Interviewer: What surface does this binder cover?

Designer: Several strands and neighbouring loops of a Shewanella RNA 2',3'-cyclic phosphodiesterase, where aromatic side chains lie among polar and charged ones. The structures and binding changes are all predictions, not measurements.

Interviewer: The target sequence is: MSKKLFLGFAPEPHNLAKLLRLQHELHPWLNRNAKPVAVANLHLTLAFLGQVPPTEMERLRKAVARLHKPAFSLTLDRLRHWSGPKILCLSGEATDPGLAALASDSQRLCHELGLHCSEQAFTPHISLFRKVKQAPEHKPEPLSLTPHKLHLYESLSAEDGVHYQIIESWELTSD

The mutations go into a 77-residue minibinder, which starts as: MLSREEILKELRKLSKKDLKHLKDEVFPAVDIGISGWLHPPTEEMTKVLNSVFGGGFSDDEEELKEFYKAIEEVLNE

Computed backbone of the complex, before any changes:
């Protein structure tokens, strides 16, 4: 009955098109068993919440609703290979003060609710491939993201893999 | 993947900070299948992962669950 939840952002259609082209450009240069992240699963994670029991869902939703959620800009301009987990991702820095504050506030929210709390610095990224053995030599065109909504995602396991379902959304606010 | 005792030996090479970081990254992979790590691994974490899994992070859920339990065991020492 517990739900596997995270907070995050979906790329807008024009960003998805660029991400798909980047995946296509990269794929021939990767090891044969590298697996592209499915288009429906491309996302930017803000905070992993872990397993949340039904009894905590209302507290969680209210706490997320109360977050200050400023609109932000983010540029992902580095192709990074994390060799331990074999993830190839497009990454950037959370230099926008609104995004930095939202990431920090989300960690505080997780801590206050007794949910999973990472002690590591926020490193915004979109995973592109799994099972990547070696970094390709490639300089990606920078990807600029300006999402309009924060989503609460449920991660669902199915026979054909993991699927992320948006179960609630909140608008980001302009200044 | 190494035996449990060999995994514990490898994990004891990491600082408590690195073990907590590793735990934070393995838990999503085990539990909810989020592609991509939330944070870059350190060099020492990468060495341990490569040793434990033989050059590839496992996509076997049971191996990842066993690895996660081993991390918790070392943290509680």
């Amino acid at each position: 009955m517990s739900k596997k939840l995270f907070l995050g952002f979906a790329p807008e259609p024009h960003n998805l098109a660029k991400l798909l082209r980047l995946q296509h450009e990269l794929h021939p240069w990767l090891n044969r068993n590298a697996k592209p992240v499915a288009v429906a699963n491309l996302h930017l994670t803000l905070a992993f919440l872990g397993q949340v029991p039904p009894t905590e869902m209302e507290r969680l939703r209210k706490a997320v609703a109360r977050l200050h959620k400023p609109a932000f800009s983010l540029t992902l301009d580095r192709l990074r290979h994390w060799s331990g987990p074999k993830i190839l991702c497009l990454s950037g820095e959370a230099t926008d003060p609104g995004l930095a504050a939202l990431a920090s506030d989300s960690q505080r929210l997780c801590h206050e609710l007794g949910l999973h709390c990472s002690e590591q610095a926020f490193t915004p990224h979109i995973s592109l491939f799994r099972k990547v053995k070696q970094a390709p030599e490639h300089k990606p065109e920078p990807l600029s993201l300006t999402p309009h909504k924060l989503h609460l995602y449920e991660s669902l396991s199915a026979e054909d893999g993991v699927h992320y379902q948006i179960i609630e959304s909140w608008e980001l606010t302009s200044d | 993947m190494l035996s449990r005792e060999e995994i514990l030996k490898e994990l004891r090479k990491l600082s408590k900070k690195d073990l907590k970081h590793l735990k934070d990254e393995v838990f999503p992979a085990v539990d909810i299948g989020i592609s991509g790590w939330l944070h870059p691994p350190t060099e020492e974490m990468t060495k341990v992962l490569n040793s434990v899994f033989g050059g590839g992070f496992s996509d076997d859920e049971e191996e990842l669950k066993e690895f996660y339990k081993a991390i918790e065991e070392v943290l509680n020492e």

Is P40V something I'd regret ordering?

Designer: Probably; predicted binding gets worse. The binder's loop residue Pro40 rests against target Trp82 and Thr123, and with valine there is no reliable bound arrangement. Proline's rigid ring may help shape the loop. The starting design remains our baseline.

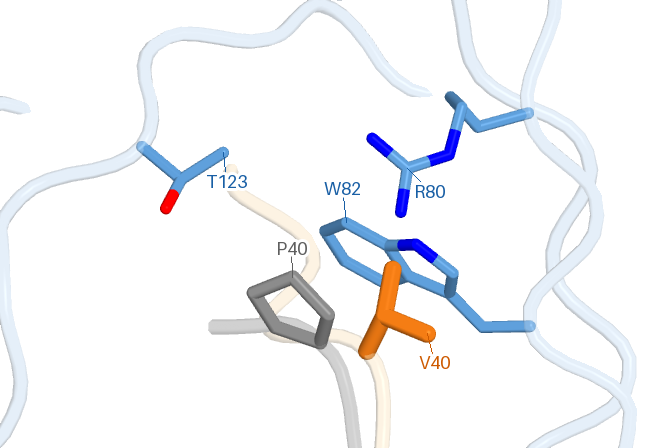
P40V is overlaid on the earlier pose, with the old side chain gray, the new one orange, and target Arg80, Trp82 and Thr123 blue. Throughout, dashed lines are the polar contacts of just the one model drawn; some don't hold up in repeat predictions, and the text doesn't count them.

Interviewer: Is D24H affinity-enhancing, affinity-reducing or neutral?

Designer: Neutral, as modelled. Asp24, in the binder's second helix, hydrogen-bonds to target Ser118 and the Glu119 backbone. Histidine instead leans on target His116, while binder Leu38 and Pro41 gain contacts. The trades seem to cancel, and the baseline stays.

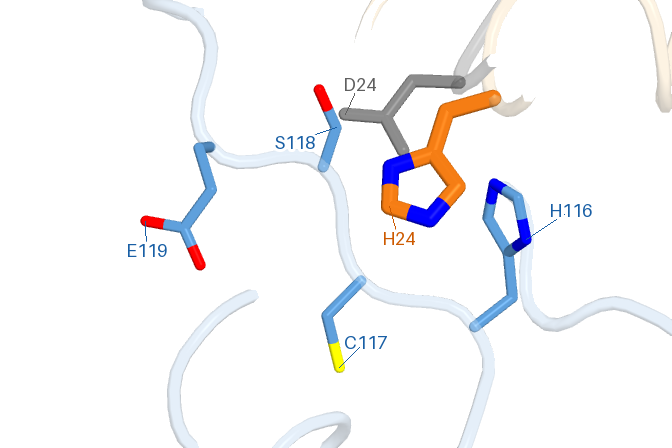
D24H is shown with target His116, Ser118 and Glu119.

Interviewer: Do D24E and T46D together make the association less stable?

Designer: No, it is predicted to become far more stable. Binder Glu24 keeps the bond to target Glu119's backbone, though it loses Ser118 and sits near Glu119's like charge. In the binder's third helix, Thr46 simply touches target Ser83, whereas aspartate hydrogen-bonds to it and to the Gly84 backbone. Bonds to target Tyr164 also appear. Neither mutation can take sole credit, and both enter the baseline.

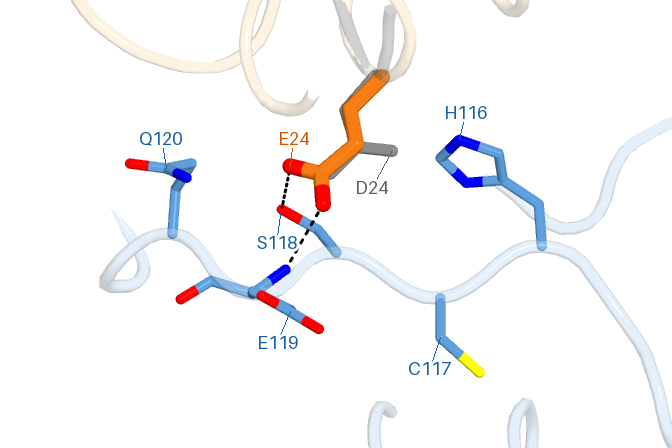
D24E is shown with target Ser118, Glu119 and Gln120.

Interviewer: Does D31V enhance binding?

Designer: No, it reduces computed binding. Asp31, in the binder's second helix, lies against target Lys4 and hydrogen-bonds to Gln51. Valine loses the bond and only grazes Lys4, perhaps being too short to offer packing in exchange. Binder Phe27 also loses target Phe48.

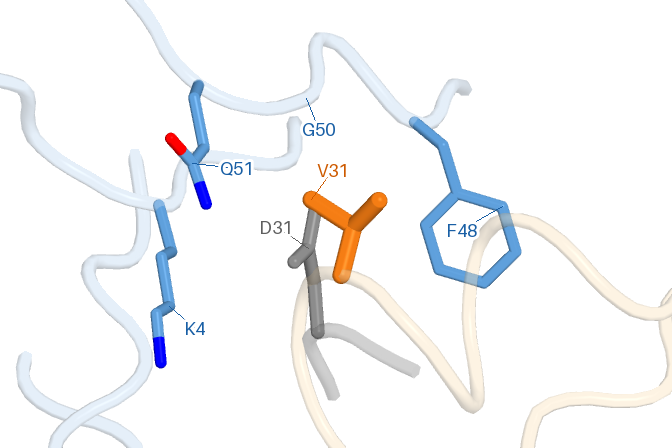
D31V is shown with target Lys4, Phe48 and Gln51.

Interviewer: Would L49H with N50A make the binder better?

Designer: Probably not; the prediction looks far worse, with no dependable placement. In the baseline's third helix, Leu49 covers target Gly84 and Asn50 hydrogen-bonds to target Lys86. Histidine is more polar than leucine, and alanine's side chain cannot hydrogen-bond, so either could be responsible.

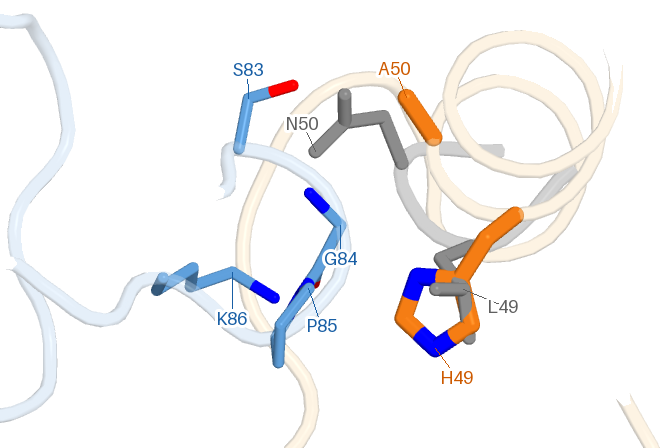
L49H and N50A are shown with target Gly84 and Lys86.

Interviewer: Does D46E make the binder stick better?

Designer: No, it is expected to make binding much worse. Glutamate still hydrogen-bonds to target Ser83, but loses aspartate's close packing and its bond to the Gly84 backbone. The charge is unchanged, so the extra length probably suits this loop poorly.

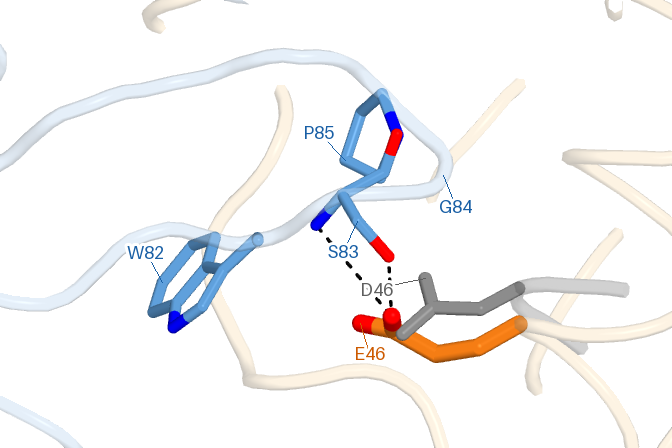
D46E is shown with target Ser83 and Gly84.

Interviewer: Would I regret ordering D31L?

Designer: No, it improves predicted binding and joins the baseline. Leucine gives up aspartate's hydrogen bond to target Gln51, but nestles against Lys4, Phe48 and Gln51, and its backbone bonds to Lys4. Given valine's result, reach and shape seem to matter beyond being nonpolar.

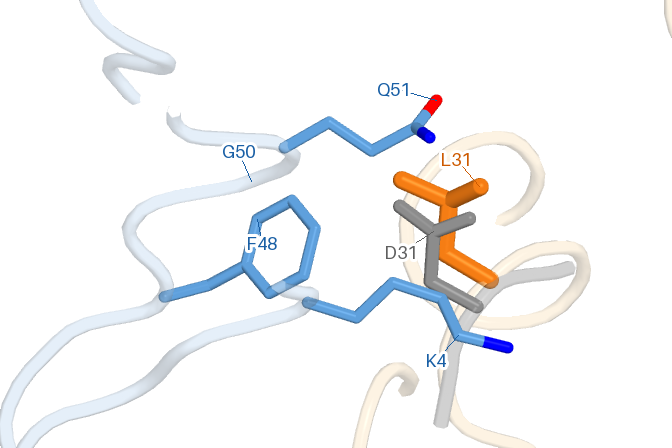
D31L is shown with target Lys4, Phe48 and Gln51.

Interviewer: How would you classify W37R for affinity?

Designer: Strongly affinity-reducing, by prediction. The binder's loop residue Trp37 sits against target Trp82, Pro85 and Ile87. Arginine yields no convincing complex, plausibly because a flexible, charged chain is a poor substitute for a broad ring on that nonpolar patch.

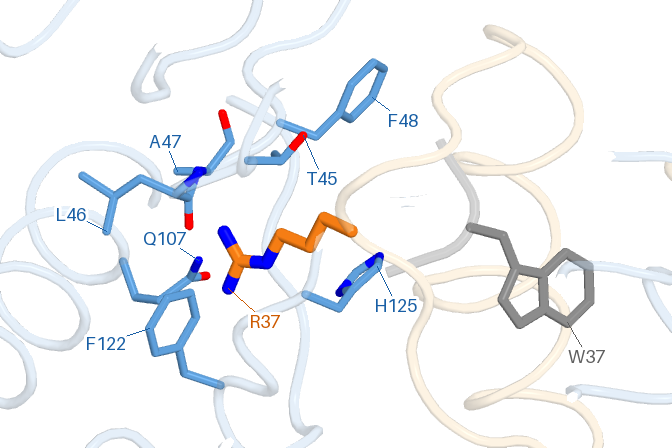
W37R is overlaid on the earlier pose, with target Thr45, Phe48, Phe122 and His125.

Interviewer: Do L38F and H39N together destabilize the association?

Designer: Yes, the modelled association becomes far less stable. In the binder's loop, Leu38 touches target Thr45 and His39 touches target Gln120. The replacements keep those contacts, adding target Phe122 and a bond to Ser118, respectively. However, binder Ile32 loses its packing against target Phe6 and Ser155, and its backbone bond moves from Tyr164 to Ser155. That rearrangement may outweigh the gains, though neither mutation can be singled out.

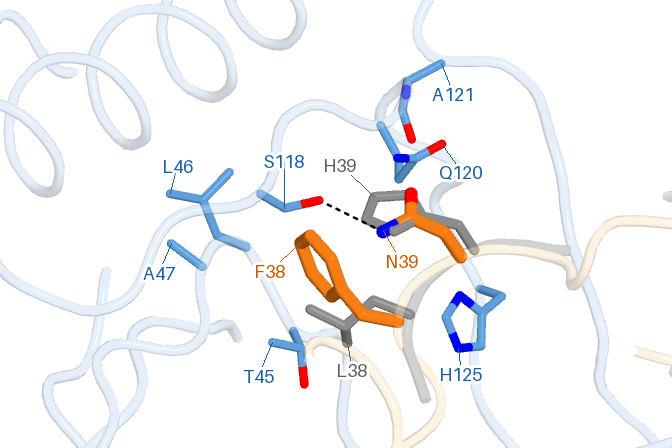
L38F and H39N are shown with target Thr45, Ser118 and Gln120.

Interviewer: Does the W37L variant enhance binding?

Designer: No, it sharply reduces predicted binding, leaving the binder's position uncertain. Leucine is nonpolar yet also fails to replace tryptophan, which suggests that target Trp82, Pro85 and Ile87 need a large, flat partner.

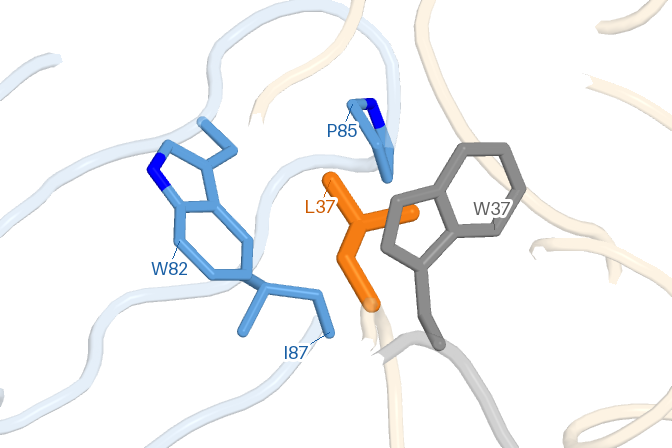
W37L is shown with target Trp82, Pro85 and Ile87.

Interviewer: Would D46L plus F57T be an improvement?

Designer: Probably not; computed binding looks far worse, and no trustworthy pose emerges. Leucine cannot make binder Asp46's hydrogen bonds, while threonine removes the ring that binder Phe57, in a loop, lays against target Gly84 and Pro85. This round cannot separate the two effects.

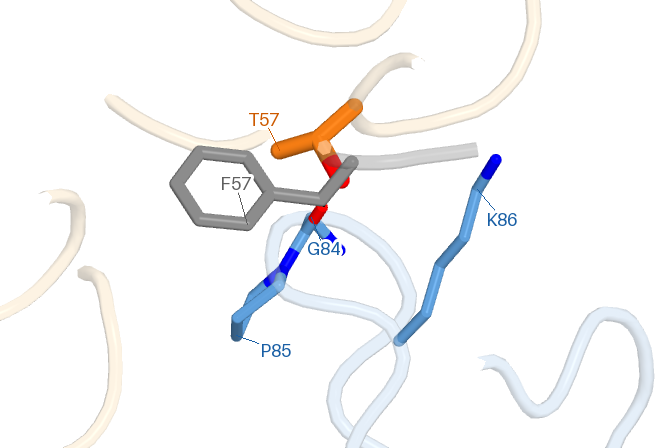
F57T is shown with target Gly84, Pro85 and Lys86.

Interviewer: In your view, does P41Y help the binder stick?

Designer: No, predicted binding is much worse. The binder's loop residue Pro41 fits against target Trp82 and Pro85, and the tyrosine variant has no clear docking position. Added bulk or a looser backbone could explain that.

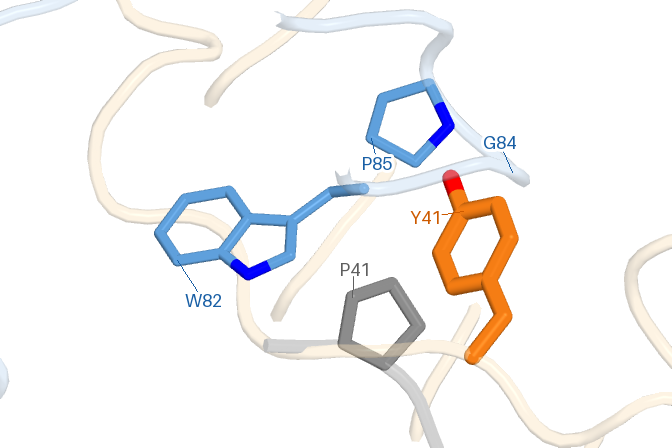
P41Y is shown with target Trp82 and Pro85.

Interviewer: Is E25V an order I'd regret?

Designer: Probably; binding is expected to get far worse, with no reliable complex. Glu25, in the binder's second helix, only brushes target Gln120, so its contacts don't explain the loss.

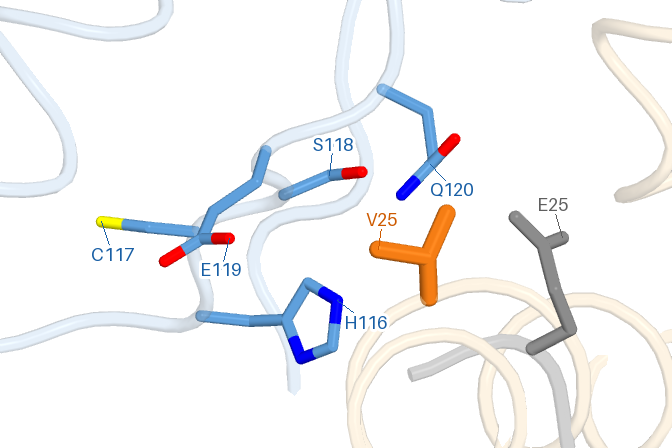
E25V is overlaid on the earlier pose, with target Glu119 and Gln120.

Interviewer: Which affinity class does E24Q with P41L fall into?

Designer: Strongly affinity-reducing, as computed, and the binder cannot be placed with confidence. The baseline's Glu24 bonds to target Ser118 and the Glu119 backbone, while its Pro41 meets target Trp82 and Pro85. Glutamine removes a charge and leucine a backbone restraint. P41Y makes the lost proline a suspect, but doesn't settle it.

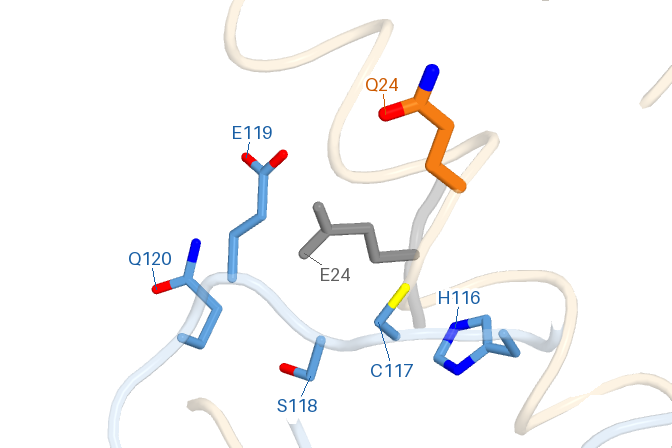
E24Q is shown with target Ser118 and Glu119.

Interviewer: Does P40T make the association less stable?

Designer: Yes, far less stable in the prediction. Threonine keeps proline's contact with target Trp82 and adds a hydrogen bond to Arg80, but loses Thr123. Binder Asp46 and Asn50 each lose an interaction with target Ser83 too. As with valine, proline's shape seems hard to replace.

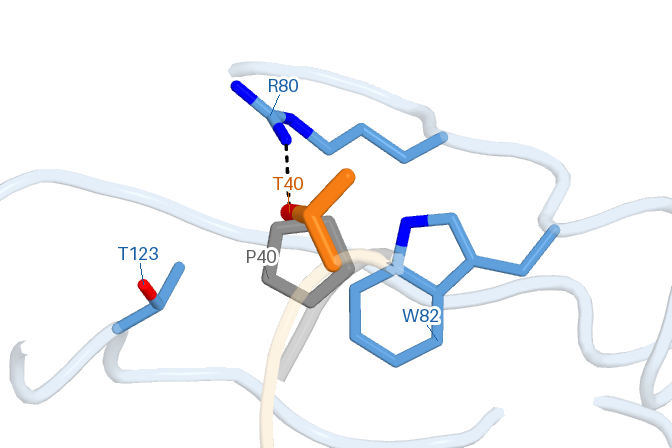
P40T is shown with target Arg80, Trp82 and Thr123.

Interviewer: Does P28I enhance binding?

Designer: Yes, it enhances modelled binding and is kept. Pro28, in the binder's second helix, touches target Phe48 and His116. Isoleucine retains only Phe48, but binder Glu24 now bonds to His116, and binder Trp37's backbone to target His125. Proline lacks the backbone hydrogen a helix uses, so replacing it may let this helix settle better.

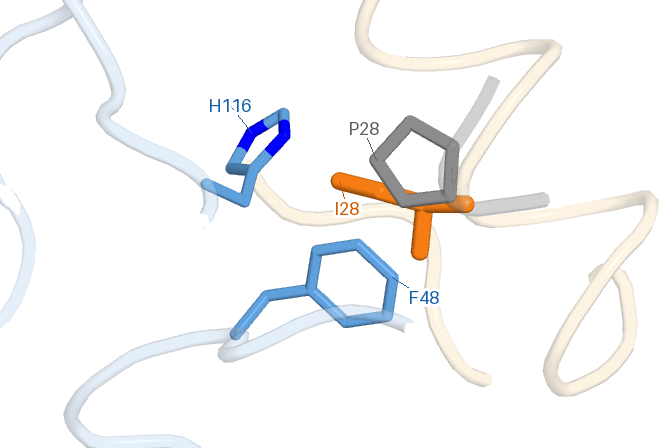
P28I is shown with target Phe48 and His116.

Interviewer: Which design comes out best overall?

Designer: The one carrying D24E, P28I, D31L and T46D, predicted to bind far better than the start, with a confidently modelled interface. Its sequence is: MLSREEILKELRKLSKKDLKHLKEEVFIAVLIGISGWLHPPTEEMDKVLNSVFGGGFSDDEEELKEFYKAIEEVLNE

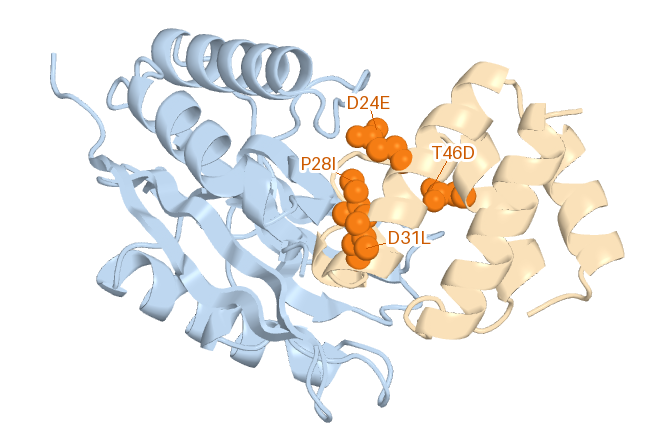
The whole final complex is shown with the target pale blue, the binder pale orange and the side chains that differ from the start as orange spheres.

Interviewer: What does this target want from a binder?

Designer: The predictions favor nonpolar side chains around target Phe48, supplied by binder Phe27, Ile28, Leu31 and Ile32, with leucine preferred to valine at 31. Around target Trp82 and Pro85, they favor the binder's broad Trp37 and rigid Pro40 and Pro41.

Polar partners complete the interface. Binder Glu24 bonds to target His116 and Ser118, while the short Asp46 and nearby Asn50 engage the target loop from Ser83 to Lys86. Binder Asp59 pairs with target Arg130 and Lys131, though no round tests it.

The predictions argue against replacing the binder's Trp37 or those loop prolines, lengthening Asp46, or putting valine at 25. They also disfavor the paired mutations at 38 and 39, 49 and 50, and 46 and 57, although the blame within each pair remains open.